How can a binder grip a set of strands where charged and greasy side chains sit side by side? That was the problem posed by this bacterial DUF7718 domain-containing protein. Covering hydrophobic surface is generally favorable, but stripping water from nearby charges costs energy unless they find new partners.

Target sequence: MKRKEFFKILDREGFDRLRVRLEIDKGELINIIVQYESLIDNKWTAIIRYDIEHGFFHRDMITPKGEKIKTPIDISDLNSATIYAEQDIKDKWEYYKQRYLKELKR

Starting nanobody: QVQLVESGGGVVQPGRSLRLSCAASGFSDDDDEMGWYRQAPGKQRELVASILGSGDNTNYADSVKGRFTISRDNSKNTMYLQMNSLKPEDTAVYYCAKSPDDFGVGYDVYWGQGTQVTVSS

Predicted starting complex, target first:
Amino acid sequence: MKRKEFFKILDREGFDRLRVRLEIDKGELINIIVQYESLIDNKWTAIIRYDIEHGFFHRDMITPKGEKIKTPIDISDLNSATIYAEQDIKDKWEYYKQRYLKELKR
Amino acid sequence: QVQLVESGGGVVQPGRSLRLSCAASGFSDDDDEMGWYRQAPGKQRELVASILGSGDNTNYADSVKGRFTISRDNSKNTMYLQMNSLKPEDTAVYYCAKSPDDFGVGYDVYWGQGTQVTVSS
């Protein structure tokens, strides 16, 4: 089993990033995590997480209180799931960040 | 008690090179993420380069790609930034940063005090 981890920068300053973990066995993806993180109050803070925990592909929207709003996504192929998750975060990270920051102020 | 100490800054002419070092001490984990950030007067701090604990994945700001190289020597707990073909726009205070390399919901970033790099004729 091989594990690959990396991140991709989403903003010019490098304070918003997409972080990826892939687990590979015999040339096949067997697990994925794709996560949007923002540097907030000197902490790398997870805001969106895509994974296959519990046997299905889903998105967690993580609140400032640590609650997870889980949405199943009907994609079974892990390569396609990874692409979907990366594209969603690339397209929507500013929206997810603003929603998180508004809830943090409450 | 953790500490990050930068060194290697200075005043150089355009086109010259500098090598920055960041010595880490007091950390319990040698696979943490490390990076170089910089802040020019009147500007926001920005990422220059980053490196994951294994050294397998690096990221560079577009403005430094092809000129700067980040590396690390885990046996010495030290990260380096080789800065070639320096330009006046590289003038800034350069900061070392270190954070846990895990998939948690939140983890702190530790910063050094910074080292000045000035590129001028």

Residues are numbered sequentially along each chain, not by an antibody scheme. All structures and outcomes here were computed, not measured. Each variant was made from the best design so far, called the parent.

## Variant 1: G106R

Let's talk about G106R, in CDR3. It did not change predicted binding. Glycine had only grazed target Trp44 and Thr45, whereas arginine lay against Lys43 and Thr45 and hydrogen-bonded to the Ile40 backbone. Binder Asp108 lost its packing against Lys43, perhaps offsetting the gain. The parent was kept.

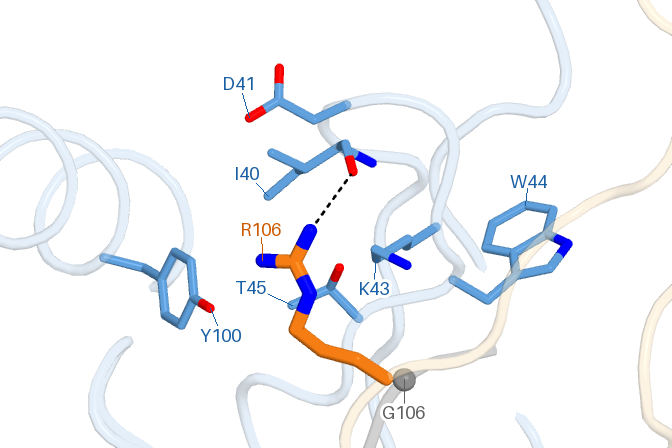
G106R, with the old side chain in gray, the new in orange, and target residues including Ile40, Lys43 and Thr45 in blue. Only one of the repeated predictions is pictured each time, with dashes for its possible hydrogen bonds; some don't hold up in repeat predictions, and the text doesn't count them.

## Variant 2: F103W

With F103W, predicted affinity stayed about where it was. This CDR3 phenylalanine nestled against target Arg19, Val20, Arg21, Ile33 and Gln35, its backbone hydrogen-bonding to Arg49. Tryptophan reproduced those contacts without an evident advantage and was not adopted.

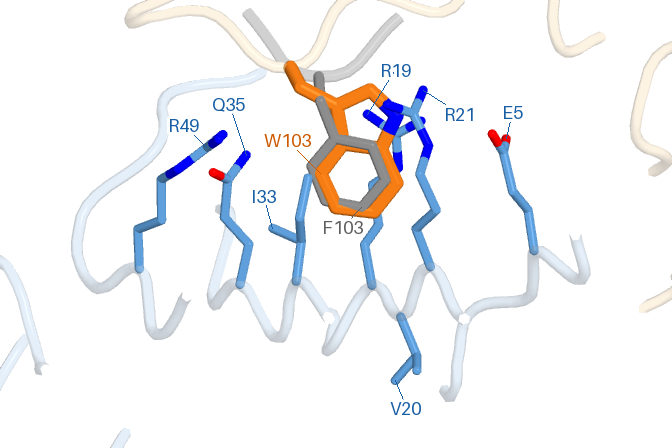
F103W among target Arg19, Val20, Arg21, Ile33 and Gln35.

## Variant 3: N59F

Judged against the parent, N59F conferred no real change in modelled binding. Both side chains at this CDR2 position rested on target Phe7, so the added ring found no new partner. Asparagine stayed.

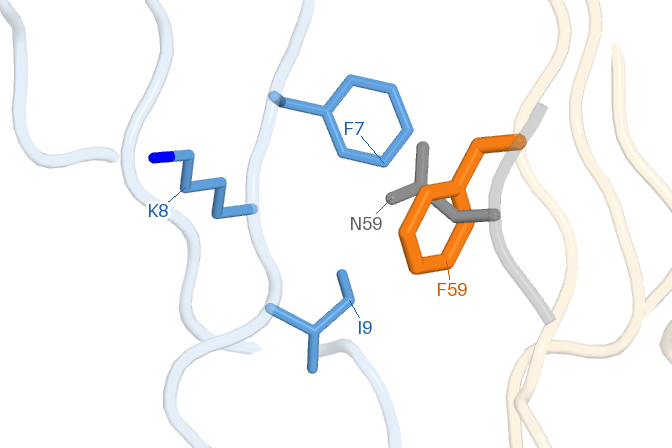
N59F beside target Phe7, Lys8 and Ile9.

## Variant 4: E33L+F103I

Consider E33L+F103I. It hurt predicted binding severely and was dropped. In CDR1, Leu33 exchanged a salt bridge with target Arg17 for packing against Phe7. In CDR3, Ile103 lost target Val20 and Arg49, and nearby Val105 lost its backbone bond to target Ala46. Losing the charge, the ring or both could have been responsible.

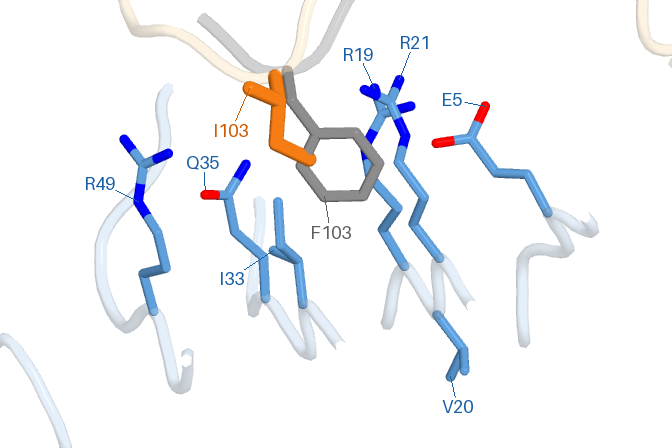
F103I with target Arg19, Val20, Arg21, Ile33 and Gln35.

## Variant 5: G104E+V109A

With G104E+V109A, both in CDR3, computed affinity fell, so the parent stood. Gly104 had skimmed target Gln35 and Ala46, while glutamate found no stable partner. Ala109 preserved valine's backbone bonds to target Asn42. An unpaired charge or a smaller hydrophobic side chain may have outweighed polar contacts gained elsewhere.

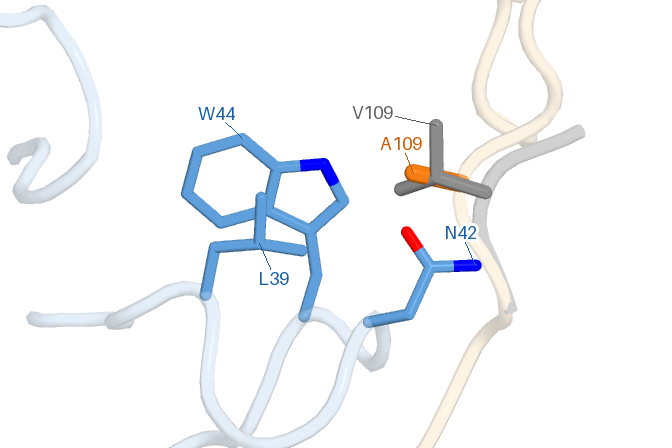
V109A near target Leu39, Asn42 and Trp44.

## Variant 6: Y107F

Relative to the parent, Y107F left predicted binding essentially unchanged and was not retained. This CDR3 residue lost its hydrogen bonds to target Arg19 and Glu37 and its packing against Trp44, but kept its backbone bond to Trp44. The hydroxyl seemed dispensable, although a new salt bridge from binder Glu33 to Arg19 may have compensated.

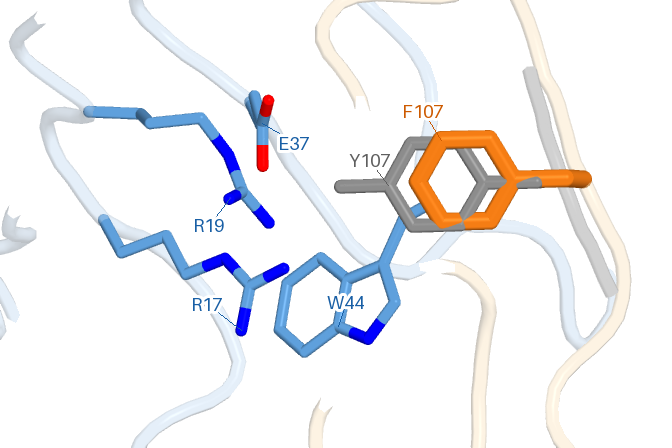
Y107F with target Arg17, Arg19, Glu37 and Trp44.

## Variant 7: D101F+Y107V

Let's turn to D101F+Y107V. It helped predicted binding and became the parent. Asp101, in CDR3, had formed a salt bridge with target Arg19 but sat close to the like-charged Glu5; phenylalanine only brushed both. Val107 retained just the backbone bond to target Trp44. Relief of repulsion was a plausible explanation, though neither mutation was tested alone.

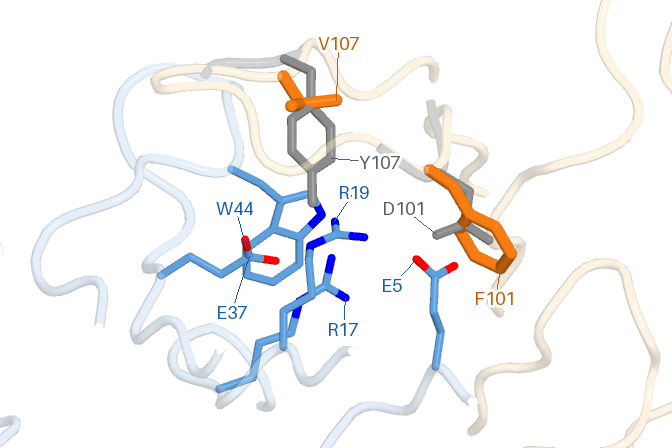
D101F+Y107V with target Glu5, Arg19, Glu37 and Trp44.

## Variant 8: F103Q

With F103Q, expected affinity dropped. Glutamine held none of phenylalanine's contacts, and binder Val105 lost its backbone bond to target Ala46. A flexible polar side chain probably could not anchor the loop as the ring had. Phenylalanine stayed.

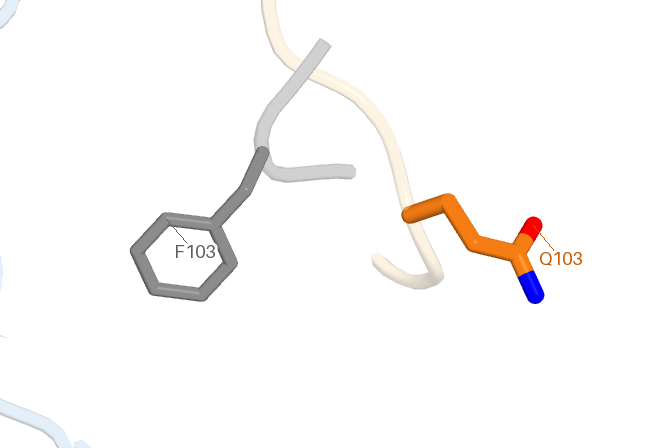
F103Q, with the old binder laid onto the new pose and no target residue close enough to draw.

## Variant 9: F103W

Judged against the new parent, F103W made no appreciable difference to predicted binding. Tryptophan kept phenylalanine's contacts and added a hydrogen bond to target Glu5. Such a bond may gain little when it merely replaces one to water. The parent remained.

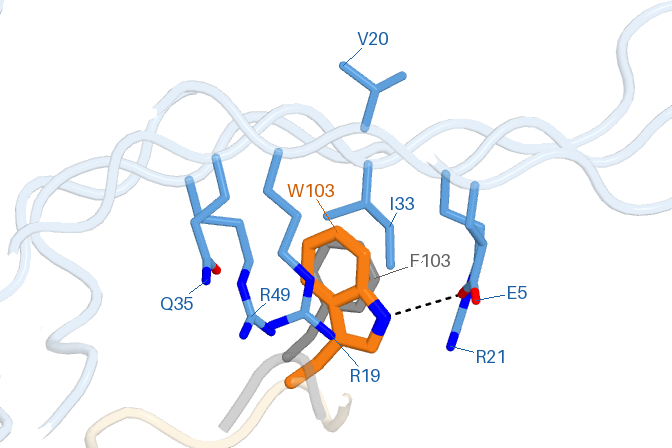
F103W with target Glu5, Arg19, Arg21 and Ile33.

## Variant 10: F101L+V109G

Take F101L+V109G. It greatly weakened modelled binding and was discarded. Leu101 packed against target Phe7 and Arg19, more contact than phenylalanine had made. Gly109, however, lost valine's packing against target Trp44 and part of its hydrogen bonding to Asn42. Glycine may have loosened this stretch, but the two effects were not separated.

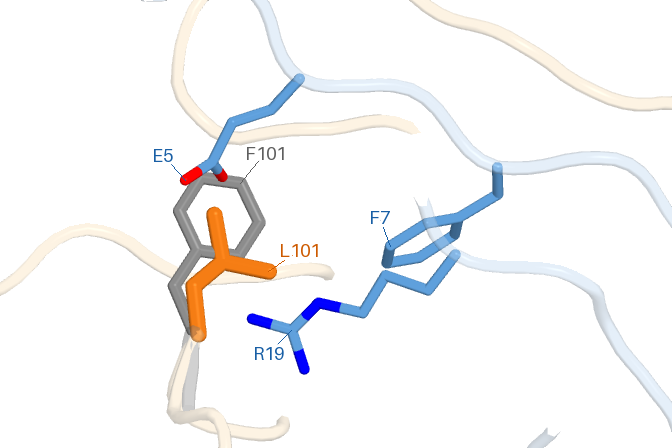
F101L beside target Glu5, Phe7 and Arg19.

## Variant 11: N57L+V107W

With N57L+V107W, predicted affinity fell, and neither mutation was kept. In CDR2, Leu57 still touched target Phe6 but lacked asparagine's hydrogen bond to the Phe7 backbone. Trp107 added nothing to the backbone bond with target Trp44. Binder Phe103 also lost target Val20 and Arg49, suggesting that CDR3 had shifted.

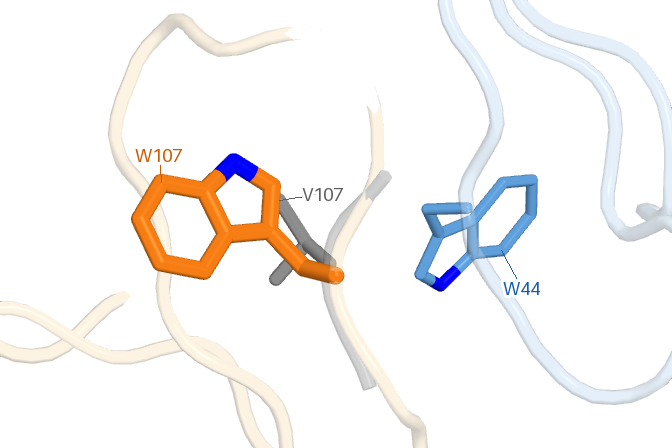
V107W beside target Trp44.

## Variant 12: S99Q

Compared with the parent, S99Q conferred sharply diminished predicted binding and was rejected. This CDR3 serine had scarcely reached target Trp44, whereas glutamine packed against it and hydrogen-bonded to it. These added contacts did not explain the loss.

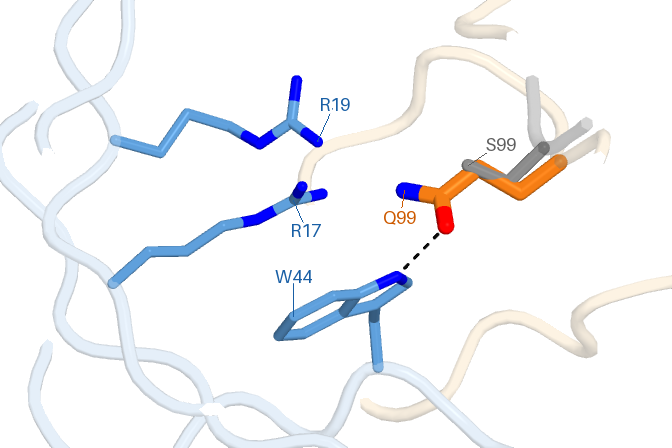
S99Q with target Arg17, Arg19 and Trp44.

## Variant 13: F101Y+D108Y

Let's look at F101Y+D108Y. It hurt computed binding badly and was set aside. In the parent's CDR3, Phe101 had lightly touched target Glu5 and Arg19, and Asp108 had formed a salt bridge with target Lys43. Tyrosine could not supply that charge, but the variant's placement was too uncertain to support a structural explanation.

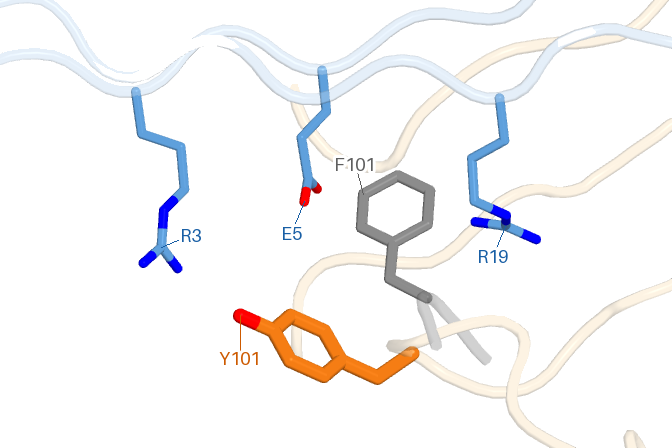
F101Y, with the variant laid onto the parent's pose, near target Arg3, Glu5 and Arg19.

## Variant 14: F101N

With F101N, predicted affinity rose, and this variant became the parent. Where phenylalanine had made glancing contact, asparagine hydrogen-bonded to both target Glu5 and Arg19. A neutral amide can donate to an acid and accept from a base, which probably suited this spot between opposite charges.

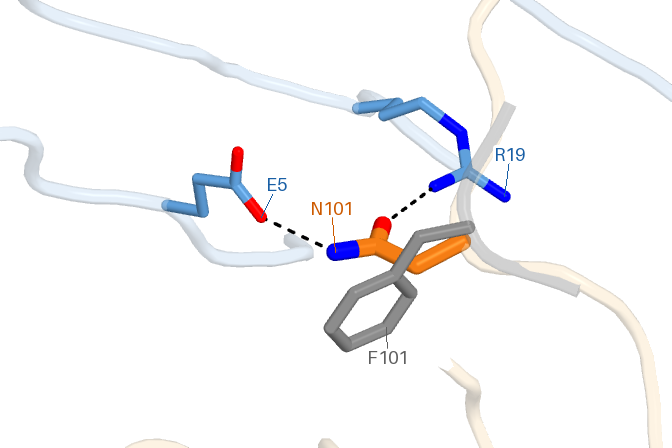
F101N with target Glu5 and Arg19.

## Variant 15: N101S

Judged against that parent, N101S conferred weaker modelled binding. Serine also hydrogen-bonded to target Glu5 and Arg19, so its partners alone did not explain the difference. Binder Asn57 lost its bond to the target Phe7 backbone, perhaps through a shift to accommodate the shorter side chain. Asparagine stayed.

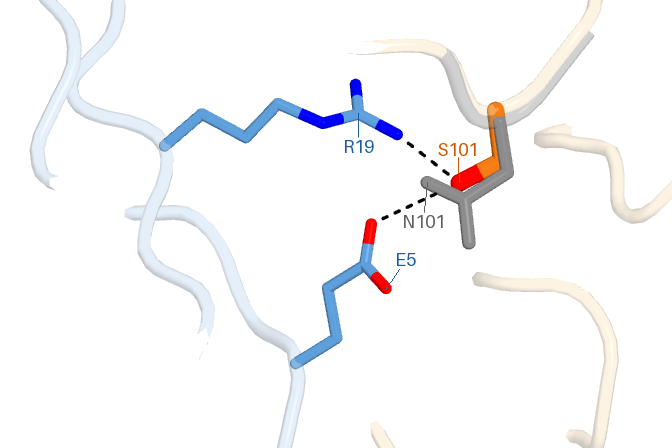
N101S with target Glu5 and Arg19.

## Variant 16: F103W+V105P

Now consider F103W+V105P. It left predicted binding about the same and was not carried forward. Trp103 preserved the ring's packing but lost the backbone bond to target Arg49. Pro105, also in CDR3, kept valine's backbone bond to target Ala46, presumably through its carbonyl, since proline has no amide hydrogen.

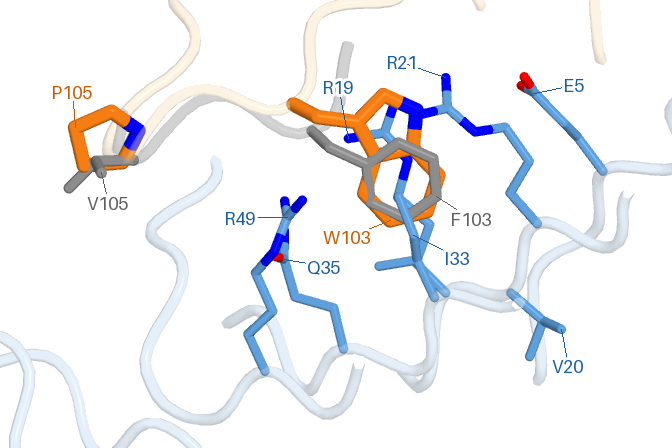
F103W+V105P with target Arg19, Arg21, Ile33, Gln35 and Arg49.

## Variant 17: E33R

With E33R, computed affinity fell steeply, and the parent was kept. Arginine still lay against target Phe7, but the salt bridge to target Arg17 gave way to two neighboring positive charges. Binder Phe103 also lost target Val20. Turning attraction into repulsion was the likely cause.

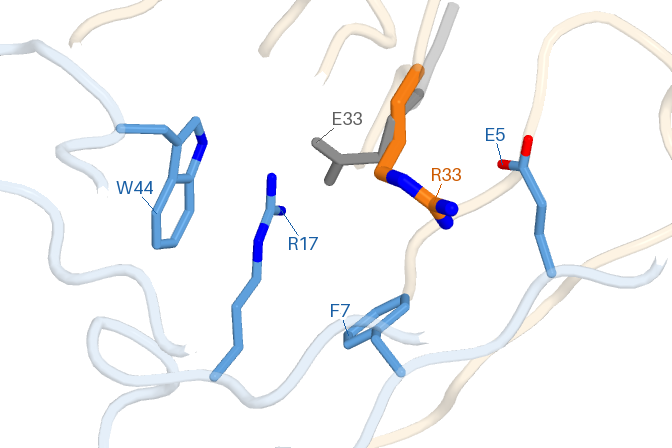
E33R with target Glu5, Phe7, Arg17 and Trp44.

## What the target wanted

The best design was variant 14, carrying D101N+Y107V relative to the start. Its predicted binding was far better than the starting nanobody's, and its interface was modelled with confidence.

Final sequence: QVQLVESGGGVVQPGRSLRLSCAASGFSDDDDEMGWYRQAPGKQRELVASILGSGDNTNYADSVKGRFTISRDNSKNTMYLQMNSLKPEDTAVYYCAKSPNDFGVGVDVYWGQGTQVTVSS

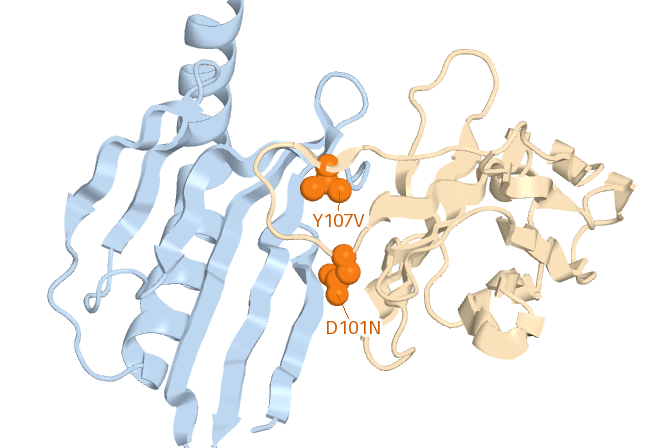
The final complex, with the target in pale blue, the binder in pale orange and the side chains changed by D101N+Y107V as orange spheres.

The predictions favored an aromatic anchor, phenylalanine or tryptophan, at binder position 103, against the target patch around Arg19, Val20 and Ile33. At binder position 101 they favored neutral asparagine, bridging target Glu5 and Arg19, and at position 33 an acid facing target Arg17.

Binder positions 105, 107 and 109 held the backbone of target Ala46, Trp44 and Asn42, and valine served at each. Keeping binder Asn57, Asp108 and Val109 looked prudent, although each was changed only alongside another mutation.

The predictions argued against a positive charge at binder position 33, glutamine at 99 or 103, and shortening Asn101 to serine. Extra bulk at 59 or 106 brought no benefit. Overall, they favored matching the local charges and preserving the anchor and backbone pairing over simply adding contacts.